The target was an SRR1-like domain-containing protein from leotiomyceta.

Target sequence: MPHAVEVERTTQSKRTSKTKVSSSRDLRQLQNLYNDTRDRYAGSSLAIAITHLLESKANPTVKRIVSLGLGSLKSTDQSRRLKQLTIFLAIAEQIKLRQPKLEIYAQDPSFSKTDEAFLQSLGVNILSTPSATELGDAAQYIDDSTLVYCPFLTLEAYELLFATGAVKFFIGDDFDALRVKWPKRSSGWNEVEALSRRFVQGLRKRIISGGDDFWDVEDKPFPMAMYFSAVQRQQDRQTKAKL

Starting minibinder sequence: MEYEVSEELQELFMKLYRQMAEETGQGEGLAYYFLLKDPLKSLDNFYKKWGDMMTEEQKAEYREIYEKVKEQLS

Co-folded model of the target and the binder:
């Protein structure tokens, strides 16, 4: 029986190869969990709903997709984060059917090296978050050809993002649903009202339905929507700062 | 750009932030940006939003974090 001999050898213990094997096991485990989550997504009502939304000819043309606020896959919320990632990548894969050169980015200051390696293995380019700058490097990649994937952000993060003036197409929280989470006249309710009035009310909205068969209760899922500007045909995009 | 608040204090605050976000069902995405960008303003805004909902233990944690952040920024 080789167990006792093998255990004794490994417990002598100065082997950097254990560290490499553990790191490879972490990535393999993430890959397995992601594959399972992706399979669950593919059969879901959520996948059908998102496929329909992305097929619309009214959607802006997309050259880039940028994920903000995905979070670390090493967190205690791993299952929820993998589902959030799965939706992001499913959106990207569908857009790639018509835009084969689609650029895929993610930025989150909480990404570990393991997170970055895993996301890079899935074709995601990782953007840096400088400590004292507004939005970090993501600001350079958000323009009229960018779909921003940003569900579940803080209200402060949404304000930072929208204040750039560059976001014309995004998938994020359903702001009507977000408002009713807060008691009326609370600080949170007022903040959502102000954000919605300043940045969201002028956009077309498509509710993302479904997901009962994808999200678990423990994930604390929140309704999402797709938002985009529709005023492109009559005016040049350069006139967006004035109406 | 150099971070002025230690990673230890950043993680302590983010742990408290996640607790409050979970209790209210709110998103926490990119809260870390604001802590890095303007630590004292982030702490002030956190207390304005969540202070009345915190336990006394959580308030004590918040005060300790706040004072240590002030000390690191001075």
């Amino acid at each position: 029986m080789p167990h006792a001999v093998e255990v004794e050898r490994t417990t002598q213990s100065k082997r950097t190869s254990k560290t490499k094997v553990s790191s490879s096991r972490d990535l393999r485990q993430l890959q397995n969990l992601y594959n399972d989550t992706r399979d669950r997504y593919a059969g879901s009502s959520l996948a059908i709903a998102i496929t329909h939304l992305l097929e619309s000819k009214a959607n802006p043309t997309v050259k880039r997709i940028v994920s903000l606020g995905l979070g670390s896959l090493k967190s205690t919320d791993q299952s929820r984060r993998l589902k959030q990632l799965t939706i992001f990548l499913a959106i990207a894969e569908q857009i790639k059917l018509r835009q084969p050169k689609l650029e895929i980015y993610a930025q989150d200051p909480s990404f570990s090296k393991t997170d970055e390696a895993f996301l890079q293995s899935l074709g995601v380019n990782i953007l840096s978050t400088p400590s004292a700058t507004e939005l970090g490097d993501a600001a350079q990649y958000i323009d009229d050809s960018t779909l921003v994937y940003c569900p579940f952000l803080t209200l402060e993060a949404y304000e930072l993002l929208f204040a750039t003036g560059a976001v014309k197409f995004f998938i994020g929280d359903d702001f009507d649903a977000l408002r009713v989470k807060w008691p009326k006249r609370s600080s949170g309710w007022n903040e959502v009202e102000a954000l919605s009035r300043r940045f969201v009310q002028g956009l077309r909205k498509r509710i993302i339905s479904g997901g009962d068969d994808f999200w678990d209760v423990e994930d604390k899922p929140f309704p999402m929507a797709m938002y985009f500007s529709a005023v492109q045909r009559q005016q040049d995009r350069q006139t967006k700062a004035k109406l | 750009m150099e971070y002025e608040v230690s990673e230890e204090l950043q993680e302590l605050f983010m742990k408290l932030y996640r607790q409050m976000a979970e209790e209210t069902g709110q998103g926490e995405g990119l809260a870390y940006y604001f802590l890095l960008k303007d630590p004292l303003k982030s702490l002030d805004n956190f207390y304005k939003k969540w202070g009345d909902m915190m336990t006394e233990e959580q308030k004590a944690e918040y005060r300790e974090i706040y004072e240590k952040v002030k000390e690191q920024l001075s």

All structures and outcomes described here were predicted by computation, and none was measured.

The first trial made the substitution Y33W in the binder's second helix, where Y33 lay against target residues P109 and T129 and hydrogen-bonded to the backbone of L135. According to the prediction, Y33W made the binder worse at holding the target. The variant could not be placed with confidence, perhaps because tryptophan is bulkier and lacks the tyrosine hydroxyl. The starting design remained the template, the best design so far and the basis for the next trial.

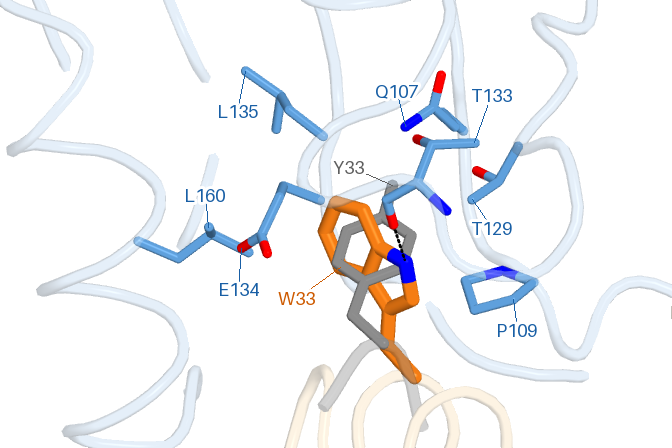
Y33W is shown near target P109, T129 and L135, with the old side chain gray, the new one orange and target residues blue. Throughout, dashed lines are the polar contacts of just the one model drawn; only those that persist from model to model count as bonds in the text.

Trial 2 tested Y3F at a binder loop position with no steady target contact. The thing to know about Y3F is that it weakened the predicted interaction. No reliable pose emerged, and the contacts did not explain why removing this hydroxyl mattered.

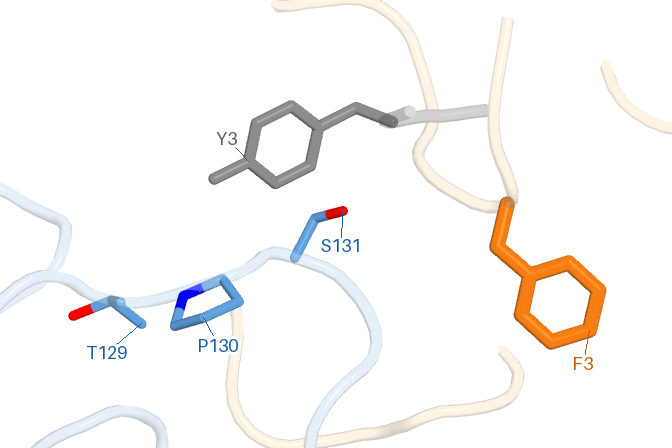
Y3F is laid onto the template's pose near target T129, P130 and S131.

Trial 3 combined M1Q and L30I. Binder M1 had no lasting contact, whereas the loop residue L30 nestled against target G69, P109, L153 and A157. The binding outlook for the pair was likely negative, and the complex was uncertain. Isoleucine branches closer to the backbone than leucine and may have fitted poorly, although neither substitution was tested alone.

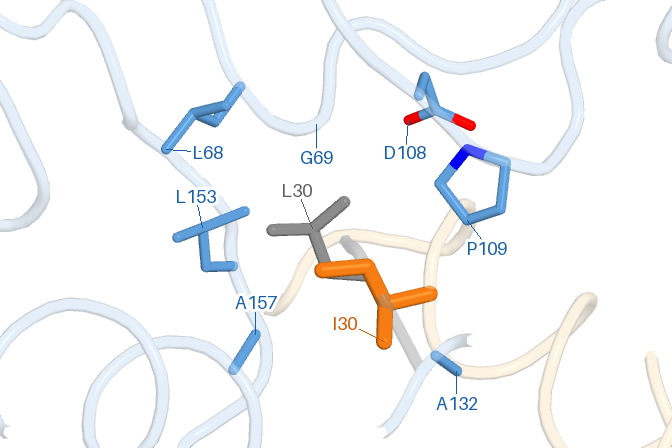
L30I is shown among target G69, P109, L153 and A157.

Trial 4 introduced Q26D in the same loop as L30, where the glutamine rested on target W182. The prediction was that Q26D made the binder worse at holding the target. No dependable pose was found. Aspartate is shorter and charged, and probably made a poorer partner for the aromatic ring.

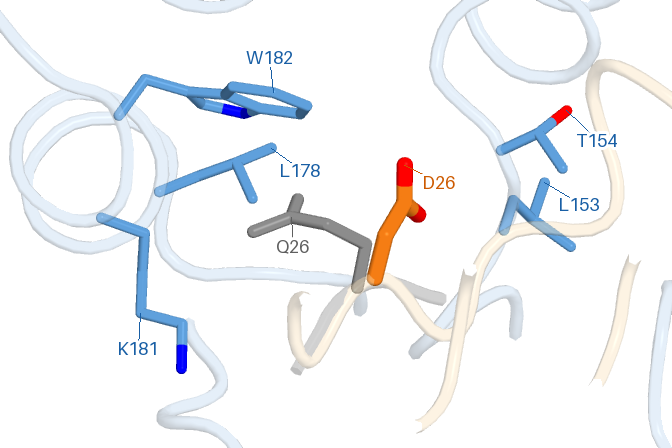
Q26D is overlaid on the template's pose beside target L153, K181 and W182.

Trial 5 paired E2D, at a binder position without steady contacts, with Q26D, again replacing the glutamine beside target W182. Together they weakened the modelled interaction and left the placement unresolved. This agreed with the result for Q26D alone and revealed little about E2D.

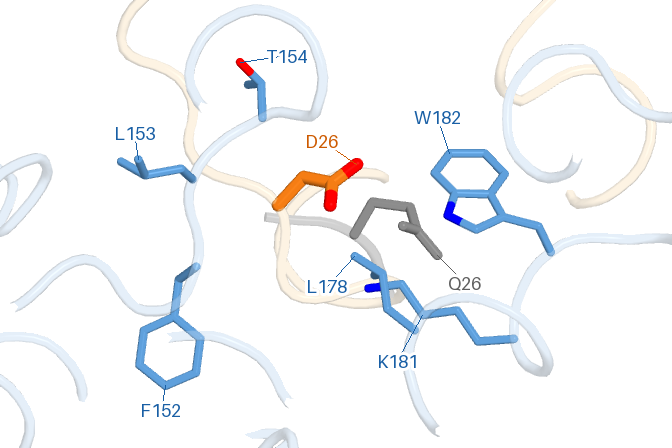
Q26D is shown with target L153, T154 and W182.

Trial 6, still on the starting design, made K49Y in the third helix. Binder K49 formed salt bridges with target E156 and E191 and leaned on W182. The predicted binding outlook was strongly positive, and the variant became the template. Y49 packed against target L155, W182, S187 and E191, while binder T24 gained contact with W182. A broad ring covering this partly nonpolar surface was probably worth more than the salt bridges, which often contribute little when exposed to water.

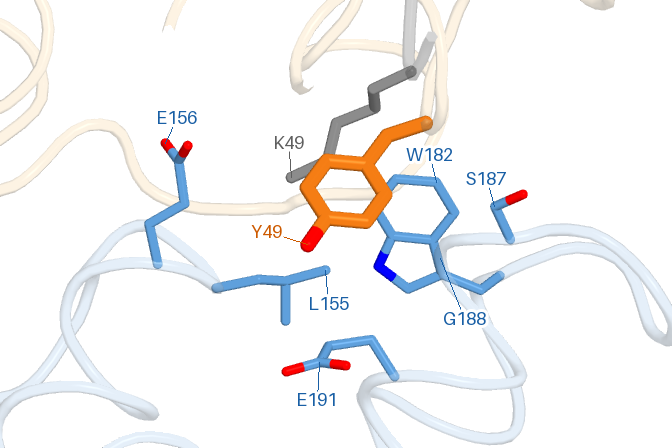
K49Y is shown among target L155, E156, W182, S187 and E191.

Trial 7 tested F34Y in the second helix, where F34 sat against target E156, A157 and L160. According to the prediction, F34Y made the binder far worse at holding the target. There was no trustworthy pose to inspect, but the added hydroxyl may have been crowded or buried without a hydrogen-bond partner.

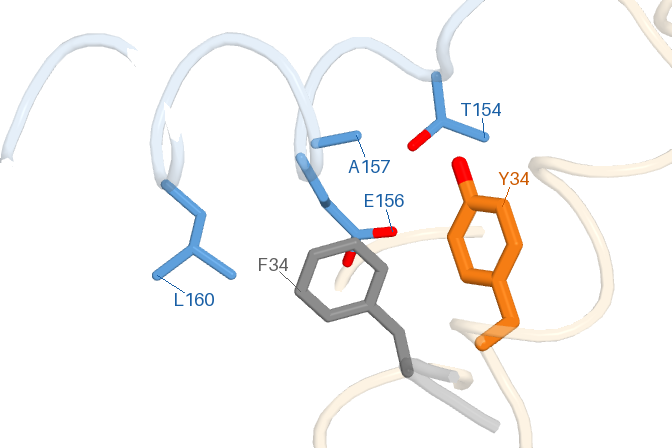
F34Y is laid onto the template's pose beside target E156, A157 and L160.

Trial 8 made E23W in the first helix, where the glutamate only grazed target K181. The main point about E23W is that it greatly weakened the computed interaction. The binder's position became uncertain, an effect that so marginal a contact did not explain.

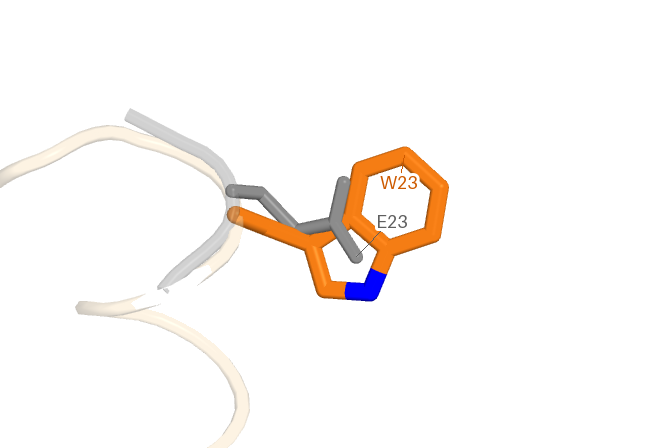
E23W is overlaid on the template's pose, with no target residue close enough to draw.

Trial 9 combined E23L and L30K, altering both the light contact with target K181 and the packing against G69, P109, L153 and A157. The binding outlook was likely very negative, and no pose was convincing. Burying a lysine charge in a nonpolar patch would be costly, though E23L could also have contributed.

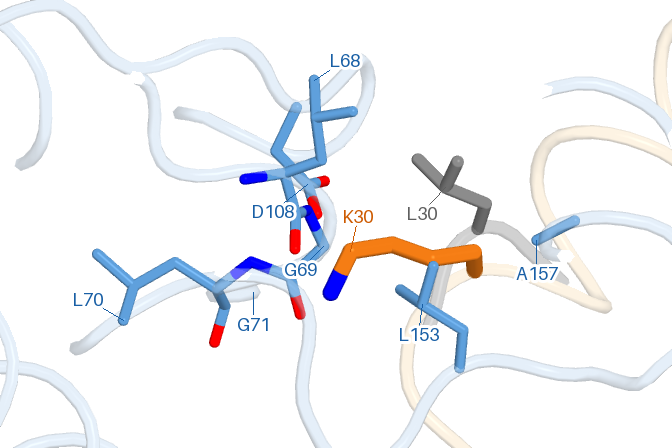
L30K is laid onto the template's pose among target G69, D108, L153 and A157.

Trial 10 changed adjacent loop residues with G27L and E28D. Binder G27 brushed target F152, L153 and T154, while E28 formed a salt bridge with R81 and a backbone hydrogen bond with F152, close to the like-charged D77. The pair was predicted to make the binder far worse at holding the target, and it yielded no reliable complex. Leucine may have restricted a turn that glycine allowed, or the shorter aspartate may have fallen short of R81.

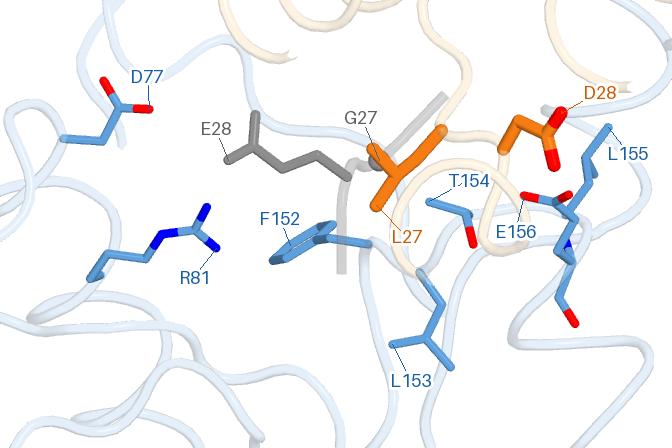
G27L and E28D are overlaid on the template's pose near target D77, R81, F152 and T154.

Trial 11 made L30M alone, replacing the leucine that touched target G69, P109, L153 and A157. This substitution weakened the predicted interaction. M30 kept L153 and A157 but lost G69 and P109. Elsewhere, binder Y33 gained packing against target E134, and binder K37 lost its salt bridge to that residue. Unbranched methionine apparently filled the site less fully, suggesting that shape mattered as well as hydrophobicity.

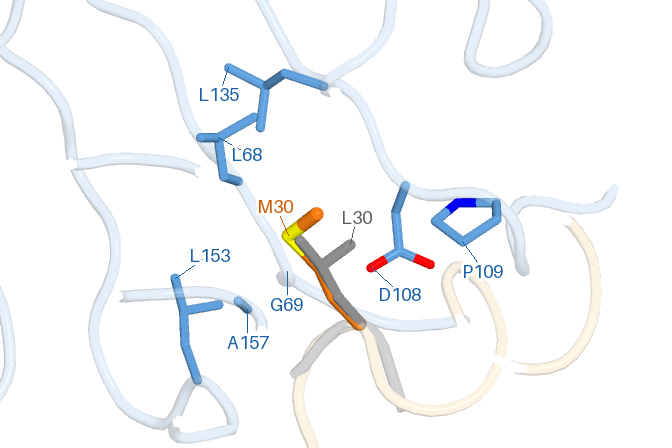
L30M is shown among target G69, P109, L153 and A157.

Trial 12 tested E28R, reversing the charge of the residue that paired with target R81, bonded to the F152 backbone and lay near D77. The computed binding outlook was strongly negative, with no well-defined pose. Trading attraction to R81 for repulsion probably outweighed any benefit from the nearby aspartate.

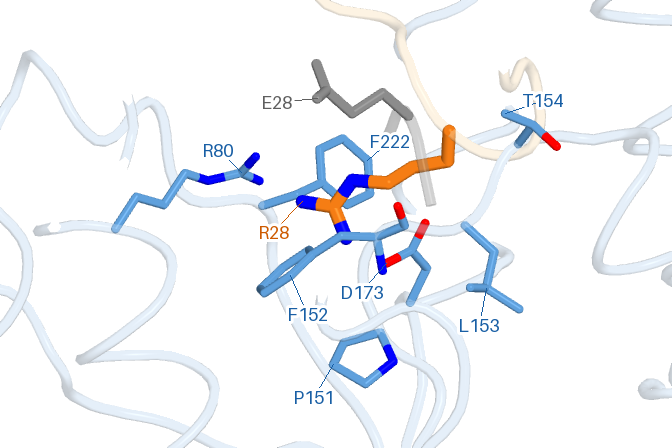
E28R is laid onto the template's pose near target R80, F152, D173 and F222.

Trial 13 made K48R in the third helix, where K48 hydrogen-bonded through its backbone to target S187. According to the prediction, K48R made the binder far worse at holding the target. Its placement was doubtful, and the contacts offered no clear reason, since arginine retains both the charge and the backbone groups.

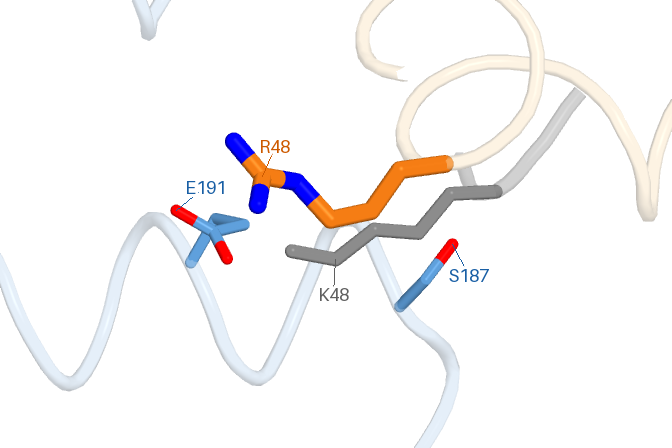
K48R is shown beside target S187 and E191.

Trial 14 combined E28H and Y49S. Binder E28 engaged target R81 and F152, and Y49 covered L155, W182, S187 and E191. What stood out was that the pair greatly weakened the modelled interaction. The complex could not be defined with confidence. Loss of the negative charge, the aromatic ring or both may have been responsible.

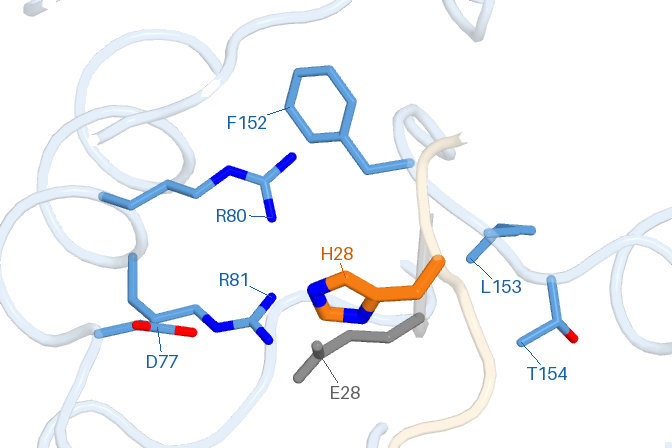
E28H is overlaid on the template's pose near target D77, R81 and F152.

Trial 15 introduced E22S and E23K in the first helix. In the template, which still carried only K49Y, E22 packed against target K220 and formed a salt bridge with it, while E23 scarcely reached K181. The binding outlook was likely positive, and both substitutions entered the template. S22 touched K220 only lightly, K23 had no steady contact, and binder E28 no longer sat close to target D77. Relief of that repulsion may have helped, but neither substitution could be credited separately.

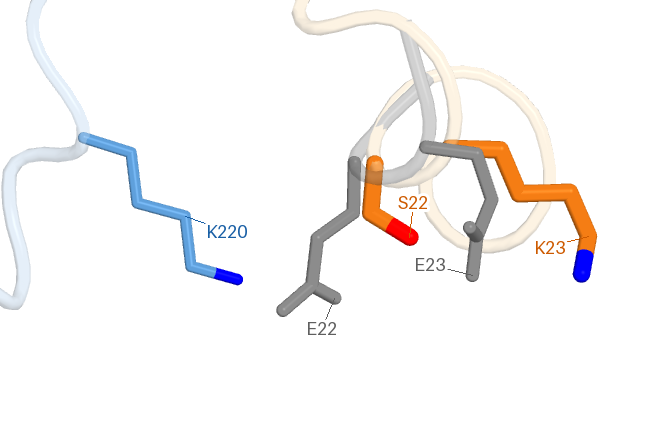
E22S and E23K are shown with target K220.

Trial 16 combined T24F and Y49K. Both original residues rested on target W182, and Y49 also met L155, S187 and E191. The pair was predicted to make the binder far worse at holding the target, and it gave no dependable pose. Restoring lysine presumably gave up the aromatic packing gained in trial 6, while the share due to T24F remained unknown.

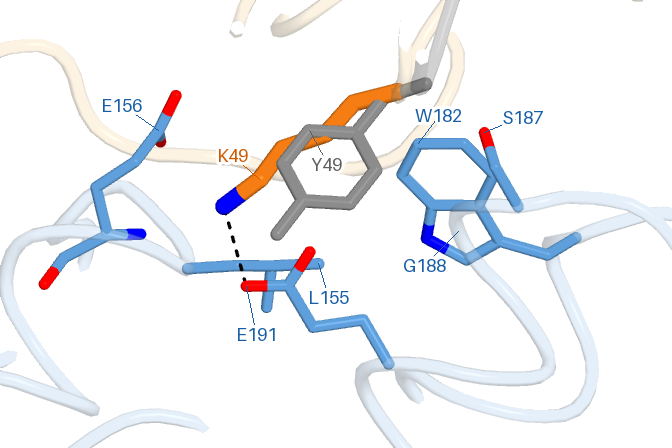
Y49K is shown among target L155, E156, W182 and E191.

The best design overall came from trial 15 and carried E22S, E23K and K49Y. It ranked far above the start, and its interface was predicted with confidence.

Final sequence: MEYEVSEELQELFMKLYRQMASKTGQGEGLAYYFLLKDPLKSLDNFYKYWGDMMTEEQKAEYREIYEKVKEQLS

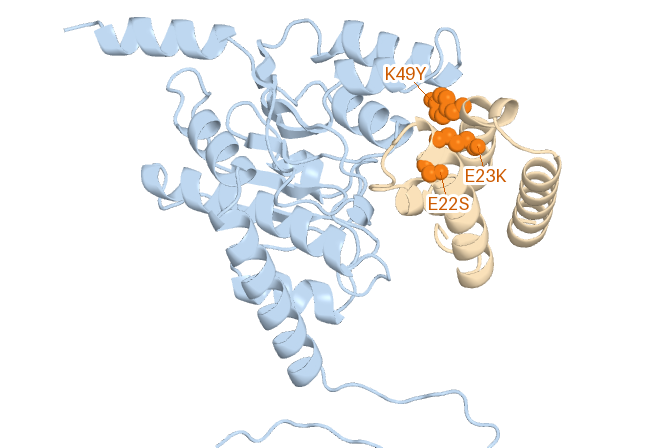
The final complex is shown with the target pale blue, the binder pale orange and the side chains that differ from the start as orange spheres.

For this target, the predictions favored tyrosine at binder position 49, covering target L155 and W182, with binder T24, Q26, W50 and M53 also gathered around that tryptophan. In the binder's loop, they favored glutamine at 26, which finally hydrogen-bonded to target W182 and the L153 backbone, glutamate at 28 to pair with target R81, and leucine at 30 against target G69, L153 and A157. Backbone hydrogen bonds from binder E28 and G29 tied this loop to the target around F152 and T154. In the second helix, they favored tyrosine at 33 against target P109 and T129, and phenylalanine at 34 against E156, A157 and L160. Serine at 22 and lysine at 23 were favored as a pair at the edge of the interface.

The predictions argued against aspartate at 26, a positive charge at 28, a differently shaped side chain at 30 and larger aromatics at 33 or 34, and both variants that gave up Y49 fared poorly. Y3F, E23W and K48R were also disfavored, so even a side chain with little apparent target contact could not be assumed free to change.